# An antibody Fv against a DUF3144 domain-containing protein

The target is a DUF3144 domain-containing protein from Gammaproteobacteria: MTAPKTDDDLYWDQVDAFLEQANNACDNADPGVVAAALLNAAARFNAFVVAHASLDKKEFADDVEGTTHFISGRFRDQLKAHMEDYRDHYAELIGTREHPEG

The starting Fv, numbered sequentially along each chain: VH: EVKLLESGPGLVAPSESLSITCTISGFSITNQHFSWIRQPPGKGLEWLGVIYAGGSTRFNSLFKSRLSITRDNSKSQVFLEMDSLQTDDTAMYYCAKTKTDRGVDYWGQGTSVTVSS VL: EIVMTQSPKFMSTSIGDRVNITCKATQNIKDYVTWYQQKPGQSPQALIFLAKYQATGVPARFTGSGSGTDFTLTINNVKSEDLADYFCLQFDQTPNTFGSGTKLEIK

Here is the predicted structure of the unmutated complex.
């Protein structure tokens, strides 16, 4: 038997599920196109979540600028952290094959 | 009209428990988060905890063992329970609508709780 | 826990003046700060969120600035109705924590 999942475990399970779907999509599409589509889908869904949680149209409209700034900032921090992880562990994550001129 | 109204006992004896009800009107609370904050007389604000729309909670560790926060969406109510009150728990207690992108957003009127023998 | 050190504790000013109130966090909290006004006998009201965005209905003379660890609330052209306590809140981490407050008096 496994212990019940924590909220943190559920979050990472969802991240992994989205990554698995993106990786599978790369079998039939350019990774750059898949990455762009994922970014657009994330933006659309976050906008829906914010709108759904708003009291009414007025609150949502008043909050667009601040909330967009907030969500964009979180994404920027996440992207930077992952970019730095790839930089620091490049051989482990990507390898040294393909054009090894250096 | 959006309204958050706290209702509590007013006076509590030392070592007894506190129950405060926050009644919300003017909107559905199903997708909303709520925090509890208190303000001791002449002092600053203390964040007690939050209950999220999905029912999960986070508590200030200084109070975690004494606190419970629950909600009843069908009644449009959020509840604070605090055990083992002492005189330094005397404060104005607030419930507040909370947003992840700004913290505490909209405050209730507050309810005064005095802990005295 | 993140400590928010707020200054000054007390300030007496004149109508028309410019007032600066500061909060300093013990660690980088990005711009995750909200400023509140609490008039005598009232509950707090949000003024500025995310360090610089005005809450709905807040007069333009209230502005916020800063990022990282140092944050400032500025009140331009102080008016008699600005007599209040002012607080910052960090919401980067739980427990959320408030500054100790600034009491503003108007001469």
């Amino acid at each position: 038997m496994t212990a019940p999942k924590t909220d943190d475990d559920l979050y990472w399970d969802q991240v992994d599920a989205f990554l698995e779907q993106a990786n599978n999509a790369c079998d039939n599409a350019d990774p750059g196109v898949v990455a762009a589509a994922l970014l657009n889908a994330a933006a659309r869904f976050n906008a829906f979540v914010v709108a759904h949680a708003s009291l009414d149209k007025k609150e949502f409209a008043d909050d667009v600028e601040g909330t967009t700034h907030f969500i964009s900032g979180r994404f920027r921090d996440q992207l930077k952290a992952h970019m730095e992880d790839y930089r620091d562990h490049y051989a482990e994550l990507i390898g040294t094959r393909e054009h090894p001129e250096g | 009209e959006v309204k958050l109204l706290e209702s509590g006992p007013g006076l509590v004896a030392p070592s007894e428990s506190l129950s405060i009800t926050c009644t919300i009107s003017g909107f559905s609370i199903t997708n909303q988060h709520f925090s509890w904050i208190r303000q001791p007389p002449g002092k600053g604000l203390e964040w007690l905890g939050v209950i999220y729309a999905g029912g999960s909670t986070r508590f200030n560790s200084l109070f975690k063992s004494r606190l419970s926060i629950t909600r009843d969406n069908s009644k449009s109510q959020v509840f604070l329970e605090m055990d083992s009150l002492q005189t330094d728990d005397t404060a104005m207690y607030y419930c507040a609508k909370t947003k992840t992108d700004r913290g505490v957003d909209y405050w209730g009127q507050g309810t005064s709780v005095t802990v005295s023998s | 826990e993140i400590v928010m050190t707020q200054s000054p504790k007390f300030m007496s000013t004149s109508i028309g003046d410019r007032v600066n109130i500061t909060c300093k966090a013990t660690q980088n909290i990005k711009d995750y700060v909200t400023w509140y006004q609490q008039k005598p006998g009232q509950s707090p009201q949000a003024l500025i969120f995310l360090a610089k965005y005005q809450a709905t209905g807040v007069p333009a003379r209230f502005t916020g600035s800063g990022s990282g660890t140092d944050f400032t609330l500025t009140i331009n052209n102080v008016k008699s109705e600005d007599l209040a306590d002012y607080f910052c809140l960090q919401f980067d981490q739980t427990p959320n924590t408030f500054g100790s407050g600034t009491k503003l008096e108007i001469k």

All structures and outcomes here are computed predictions, untested by experiment.

## CDR-L2, CDR-H3 and the helix around target Phe70

For the variant with light-chain Phe49→Tyr and Tyr53→Phe, the interface is predicted to bind better than that of the starting design. Framework residue 49, which only grazed target Gly66, now packs against it, plausibly because glycine leaves room on the helix surface. In CDR-L2, Phe53 lies on target Glu65, Gly66 and His69 just as the tyrosine did, so those contacts need no hydroxyl. Both replacements are carried forward.

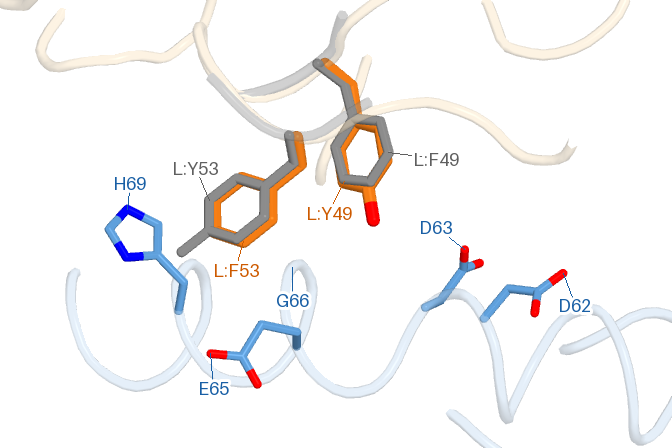
Light-chain Phe49→Tyr and Tyr53→Phe beside target Asp63, Glu65, Gly66 and His69, with old side chains gray, new ones orange and target residues blue. Only one of the repeated predictions is pictured each time, with dashes for its possible hydrogen bonds; the discussion ignores those that don't recur across predictions.

In the presence of heavy-chain Asp101→Ala with light-chain Tyr32→His and Leu50→Tyr, predicted binding appears greatly diminished. All three original residues packed on target Phe70, with Asp101 also hydrogen-bonding to target Thr67 and Leu50 covering target Gly66. The variant has no reliable docking arrangement, perhaps because so much of the enclosure around Phe70 changes at once.

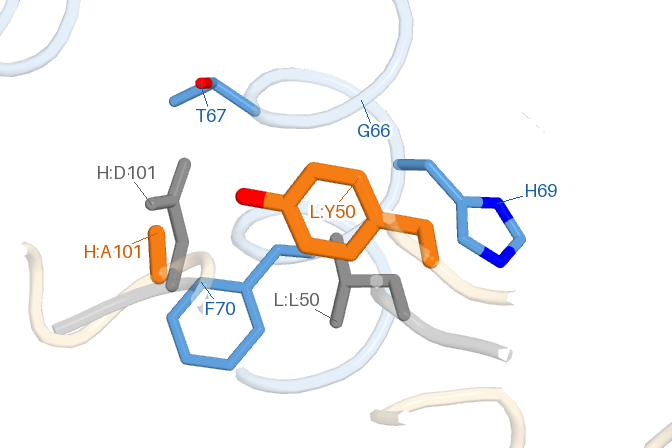
Light-chain Leu50→Tyr and heavy-chain Asp101→Ala with target Gly66, Thr67, His69 and Phe70.

If heavy-chain Thr100→Pro and Arg102→Lys are engineered into CDR-H3, the target should find the Fv an essentially unchanged partner, by prediction. Proline packs on target Phe70, which threonine hardly reached, and lysine preserves the salt bridge to target Asp63. The added packing brings no evident benefit, and the pair is not kept.

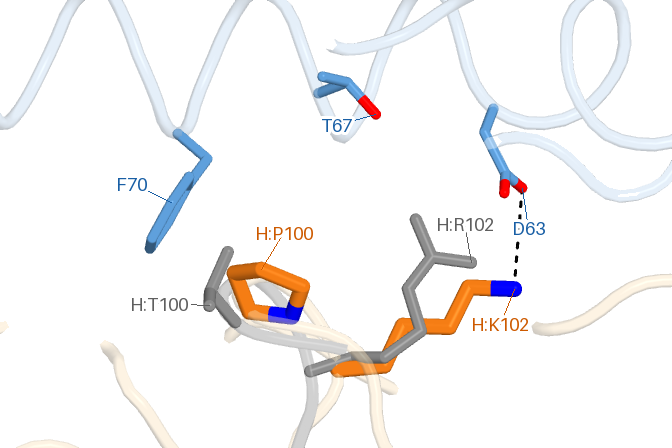
Heavy-chain Thr100→Pro and Arg102→Lys with target Asp63, Thr67 and Phe70.

It would seem that heavy-chain Lys99→Asn with Thr100→Ile leaves predicted affinity much lower. Lys99 bridged target Glu59 and Asp63, while Thr100 just brushed target Phe70. Lost charge pairing or a bulkier residue in the loop could be responsible, but the new complex is too uncertain to tell.

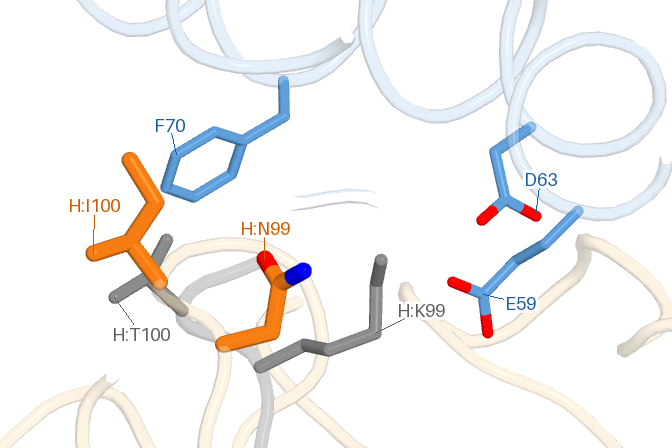
Heavy-chain Lys99→Asn and Thr100→Ile with target Glu59, Asp63 and Phe70.

With light-chain Tyr32→Ala and Phe53→Leu, modelled binding drops sharply. This removes two rings, one from target Phe70 and one from target Glu65, Gly66 and His69. No dependable placement emerges, so it is only an inference that the helix needs their broad, flat cover.

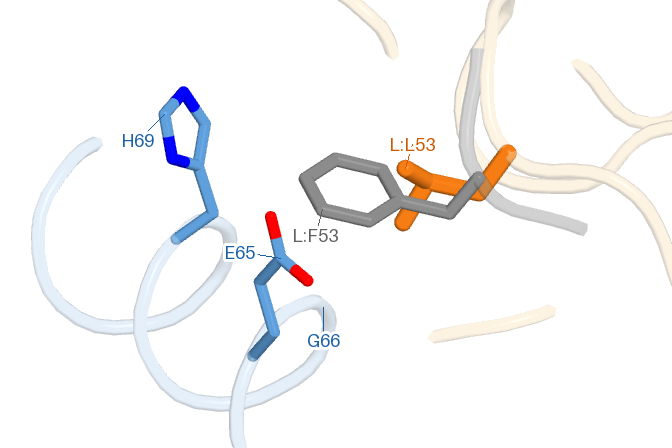
Light-chain Phe53→Leu with target Glu65, Gly66 and His69.

Given heavy-chain Asp101→Tyr and Arg102→Lys, the variant is expected to far surpass the best design so far in binding. Aspartate hydrogen-bonded to target Thr67 and lay on Phe70; tyrosine packs on both, as well as on target Asp63, to which it also hydrogen-bonds. Lys102 retains the salt bridge to Asp63. Nearby, heavy-chain Lys99 trades its own bridge to Asp63 for a hydrogen bond to the backbone of target Ala53, and heavy-chain Asn31 shifts its bond from the side chain to the backbone of target His52.

A ring plausibly suits this partly greasy, partly acidic surface better than a carboxylate does, although the tyrosine is never tested alone. Both replacements are carried forward.

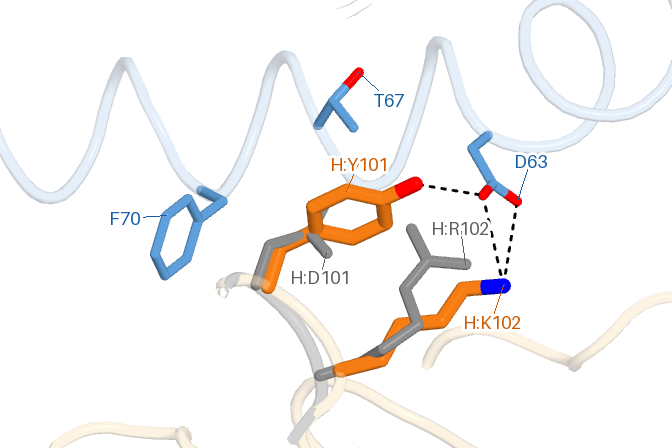
Heavy-chain Asp101→Tyr and Arg102→Lys with target Asp63, Thr67 and Phe70.

## Heavy-chain position 100 and the rim of the site

For the variant with heavy-chain Thr100→Pro and light-chain Asp92→Tyr, the interface is predicted to bind about as well as the best design so far. Proline again packs on target Phe70, while position 92 in CDR-L3 makes no lasting contact either way. Light-chain Lys30 gains a salt bridge to target Asp77 and heavy-chain Asn31 stops packing on target Ala53. Neither replacement is kept.

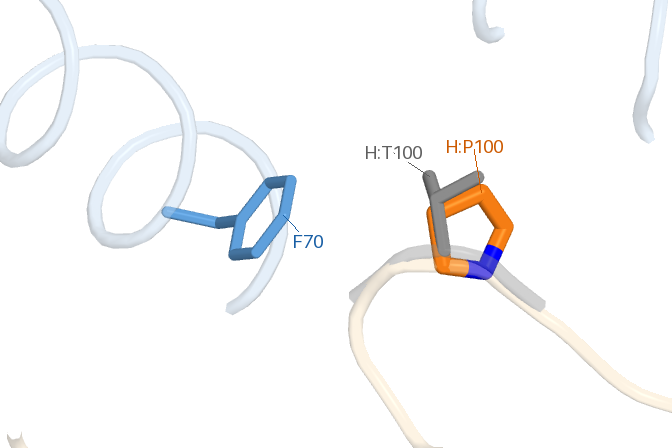
Heavy-chain Thr100→Pro with target Phe70.

In the presence of heavy-chain Thr100→Pro and light-chain Ala55→Ser, modelled binding appears unaffected. Neither alanine nor serine at 55 engages the target. Proline makes its usual contact with target Phe70, and Asn31 of the heavy chain again slips off target Ala53. The best design so far stands.

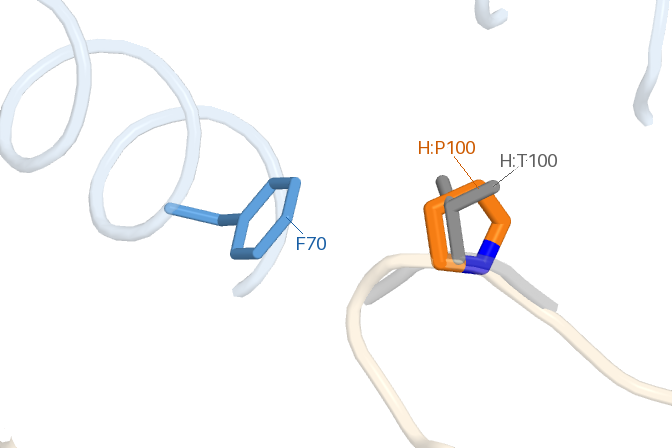
Heavy-chain Thr100→Pro against target Phe70.

If heavy-chain Phe27→Leu and Thr100→Leu are introduced with light-chain Phe91→Gln, the target is predicted to find the Fv a much looser partner. Phe27 in CDR-H1 packed on Leu55 in a target loop, and the shorter leucine loses that contact. Gln91 gives up a glancing contact with target Phe70, which Leu100 reaches no better than threonine did. Heavy-chain Val2 moves onto Leu55, but apparently cannot compensate.

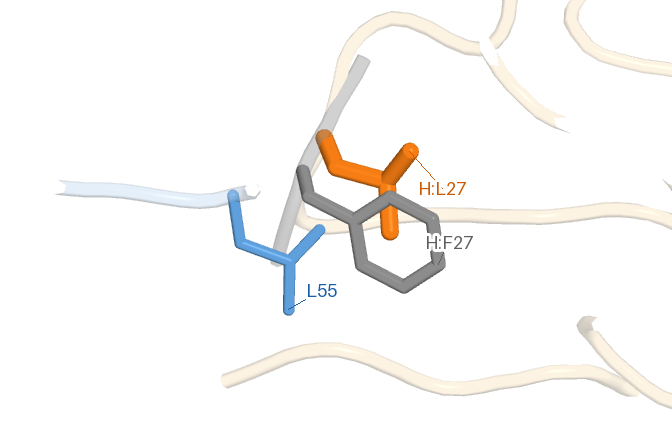
Heavy-chain Phe27→Leu with target Leu55.

## The light-chain loops and their heavy-chain neighbours

It would seem that light-chain Tyr32→Leu with Leu50→Ser leaves computed affinity far lower. Leu32 still packs on target Phe70, but Ser50 loses leucine's hold on target Gly66 and Phe70 and merely skims His69. A small polar side chain probably leaves this nonpolar patch poorly covered, though losing the ring at 32 may also matter.

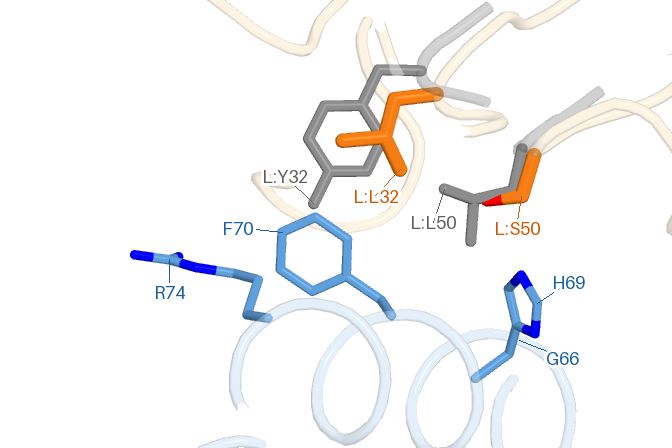
Light-chain Leu50→Ser and Tyr32→Leu with target Gly66, His69, Phe70 and Arg74.

With heavy-chain Gln32→Thr and light-chain Tyr49→His, predicted binding falls steeply. Gln32 hydrogen-bonded to the backbone of target Ala53 and packed on Leu55, while Tyr49 rested on target Gly66. Both new side chains are shorter, and neither holds any contact. Heavy-chain Asn31 and Lys99 also lose their bonds to the target backbone, suggesting that the disturbance spreads.

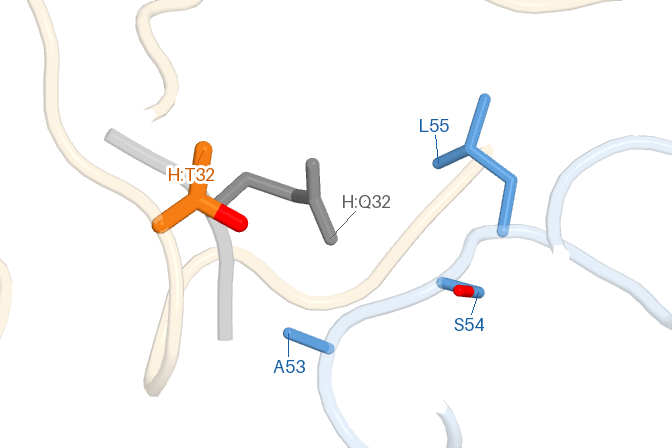
Heavy-chain Gln32→Thr with target Ala53, Ser54 and Leu55.

Given heavy-chain Tyr101→Leu and light-chain Leu50→Asn, the variant is expected to bind far less well than the best design so far. Between them, the original residues covered target Asp63, Gly66, Thr67 and Phe70. The variant cannot be placed with confidence, but it sacrifices a ring, a hydrogen-bonding hydroxyl and a nonpolar neighbour of Phe70 together.

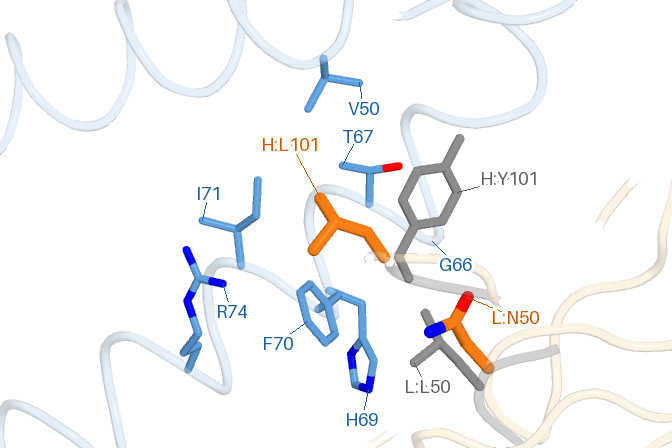
Heavy-chain Tyr101→Leu and light-chain Leu50→Asn with target Val50, Gly66, Thr67 and Phe70.

For the light-chain Tyr32→Arg and Phe91→Met variant, the modelled interface binds much worse. Arginine still lies against target Phe70, while methionine loses the faint contact that Phe91 had there. Simply touching Phe70 seems insufficient; flexible side chains may be poor substitutes for rigid rings.

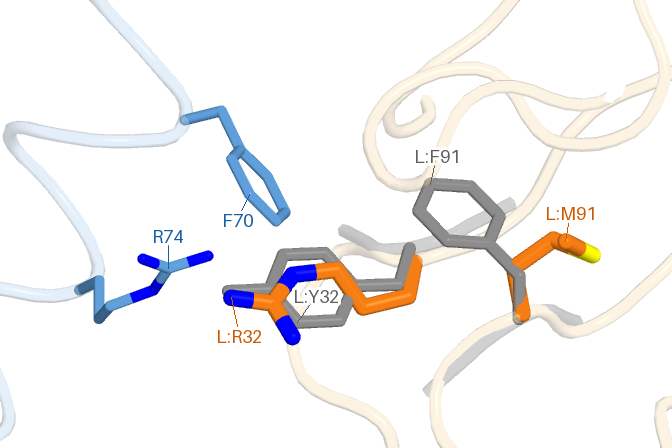
Light-chain Tyr32→Arg and Phe91→Met with target Phe70 and Arg74.

## CDR-H3 and the acidic patch at target Glu59 and Asp63

In the presence of heavy-chain Ser56→His, Thr100→Gly and Tyr101→Phe, predicted binding appears diminished. Phe101 keeps the packing on target Asp63, Thr67 and Phe70 but cannot hydrogen-bond to Asp63. Gly100 remains marginal to Phe70, and His56 in CDR-H2 only grazes target Asp7. The missing hydroxyl or a floppier loop could explain the loss, which is milder than with the leucine variant at 101.

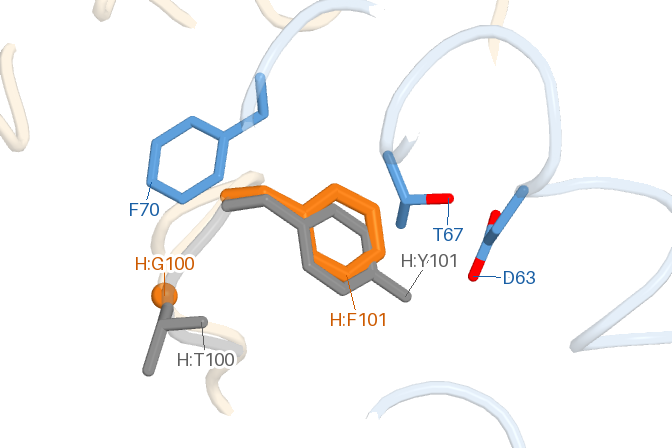
Heavy-chain Tyr101→Phe and Thr100→Gly with target Asp63, Thr67 and Phe70.

If heavy-chain Lys99→Thr and Thr100→Pro are engineered in with light-chain Asn96→Leu, the target is predicted to find the Fv a tighter partner. Thr99 gives up lysine's salt bridge to target Glu59 and its bond to the backbone of Ala53, so a charge here is evidently dispensable. Pro100 packs on target Phe70, and position 96 stays out of contact.

The surroundings rearrange. In the heavy chain, Val2 packs on target Leu55, Ser56 bonds to target Asp7, and Gln32 leaves the backbone of target Ala53 for that of His52, which Asn31 releases. Earlier variants with Pro100 were neutral, and the contacts do not single out a cause for this gain. All three replacements are carried forward.

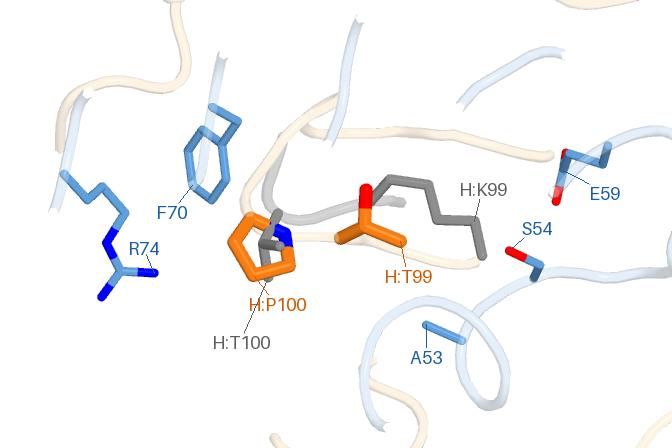
Heavy-chain Lys99→Thr and Thr100→Pro with target Ala53, Glu59 and Phe70.

It would seem that heavy-chain Lys97→Leu with light-chain Asp31→Gln leaves predicted affinity much lower. Leucine preserves the packing on target Leu55 but cannot make lysine's hydrogen bond to the backbone of Ala53. Gln31 only brushes target His69, to which aspartate hydrogen-bonded. Losing a polar anchor on each side of the site is the likely cost.

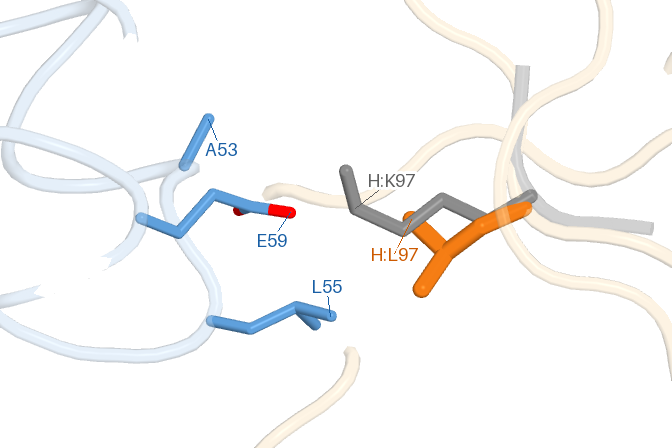
Heavy-chain Lys97→Leu with target Ala53, Leu55 and Glu59.

With heavy-chain Tyr101→Leu and light-chain Tyr32→Lys and Lys52→Arg, computed binding drops heavily. In the best design so far, Tyr101 spans target Val50, Thr67 and Phe70; leucine reaches only Phe70. Lys32 still packs on Phe70, and Arg52 just reaches target His69. Heavy-chain Lys97 loses its bond to target Ala53, and Lys102 its bridge to target Glu59, consistent with a less securely seated CDR-H3.

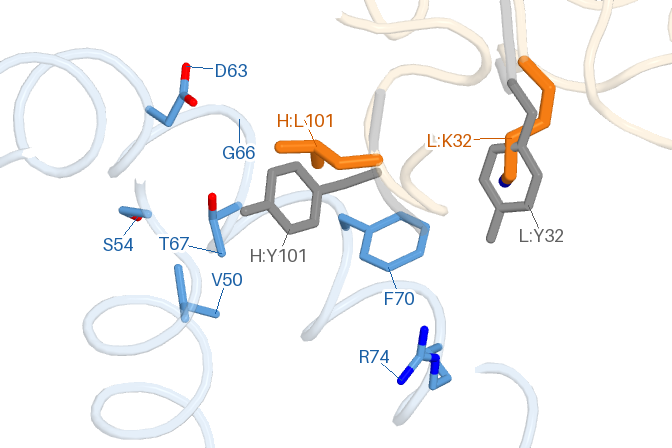
Heavy-chain Tyr101→Leu and light-chain Tyr32→Lys with target Val50, Thr67, Phe70 and Arg74.

Given heavy-chain Lys102→Arg and Val104→Ile with light-chain Tyr49→Phe, the variant is expected to fall far short of the best design so far in binding. Lys102 bridges both target Glu59 and Asp63, whereas arginine holds only Asp63. Tyr49 by now hydrogen-bonds to Asp63 and packs on it and on target Gly66, all of which phenylalanine loses. Position 104 touches the target in neither form. Arginine at 102 was acceptable earlier, so any preference for lysine probably depends on the surrounding loop.

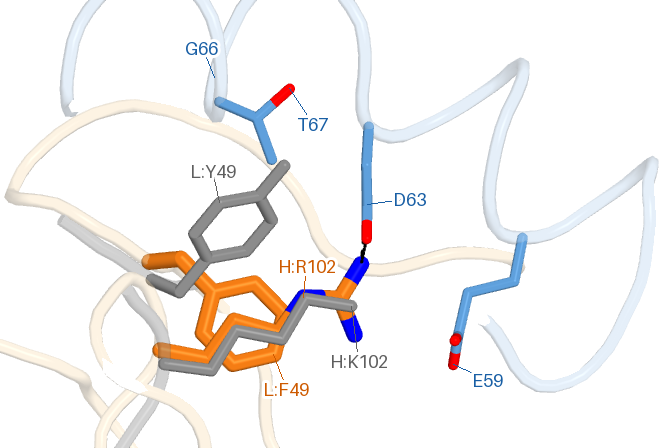
Light-chain Tyr49→Phe and heavy-chain Lys102→Arg with target Glu59, Asp63, Gly66 and Thr67.

## What this target wants from a binder

The best design overall carries heavy-chain Lys99→Thr, Thr100→Pro, Asp101→Tyr and Arg102→Lys with light-chain Phe49→Tyr, Tyr53→Phe and Asn96→Leu. It is predicted to bind far better than the starting Fv, although its modelled interface is only moderately confident.

Its sequence is: VH: EVKLLESGPGLVAPSESLSITCTISGFSITNQHFSWIRQPPGKGLEWLGVIYAGGSTRFNSLFKSRLSITRDNSKSQVFLEMDSLQTDDTAMYYCAKTTPYKGVDYWGQGTSVTVSS VL: EIVMTQSPKFMSTSIGDRVNITCKATQNIKDYVTWYQQKPGQSPQALIYLAKFQATGVPARFTGSGSGTDFTLTINNVKSEDLADYFCLQFDQTPLTFGSGTKLEIK

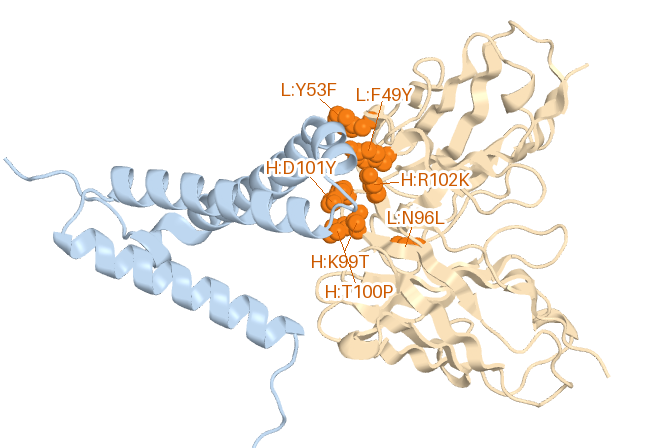
The whole final complex, with the target pale blue, the binder pale orange and side chains that differ from the start as orange spheres.

The predictions favor surrounding target Phe70 with rings and nonpolar side chains: tyrosine at heavy-chain 101 and light-chain 32, and leucine at light-chain 50, with proline fitting at heavy-chain 100. Along the same helix, they favor an aromatic at light-chain 53 over target Glu65, Gly66 and His69, and tyrosine at light-chain 49, which can both cover Gly66 and hydrogen-bond to target Asp63.

Around this core, they favor lysine at heavy-chain 102 for target Glu59 and Asp63, and aspartate at light-chain 31 for target His69. At target His52 to Leu55, they favor long hydrogen-bond donors at heavy-chain 32 and 97 that reach the backbone, with heavy-chain Phe27 on Leu55.

Because replacements always came in groups, these preferences are inferences. The predictions argue against exchanging the tyrosines around Phe70 for smaller or flexible residues, making light-chain 50 small and polar, and shortening the side chains that reach the target backbone. They also caution against judging by contacts alone, since added packing can change nothing and a design can give up a salt bridge and still improve.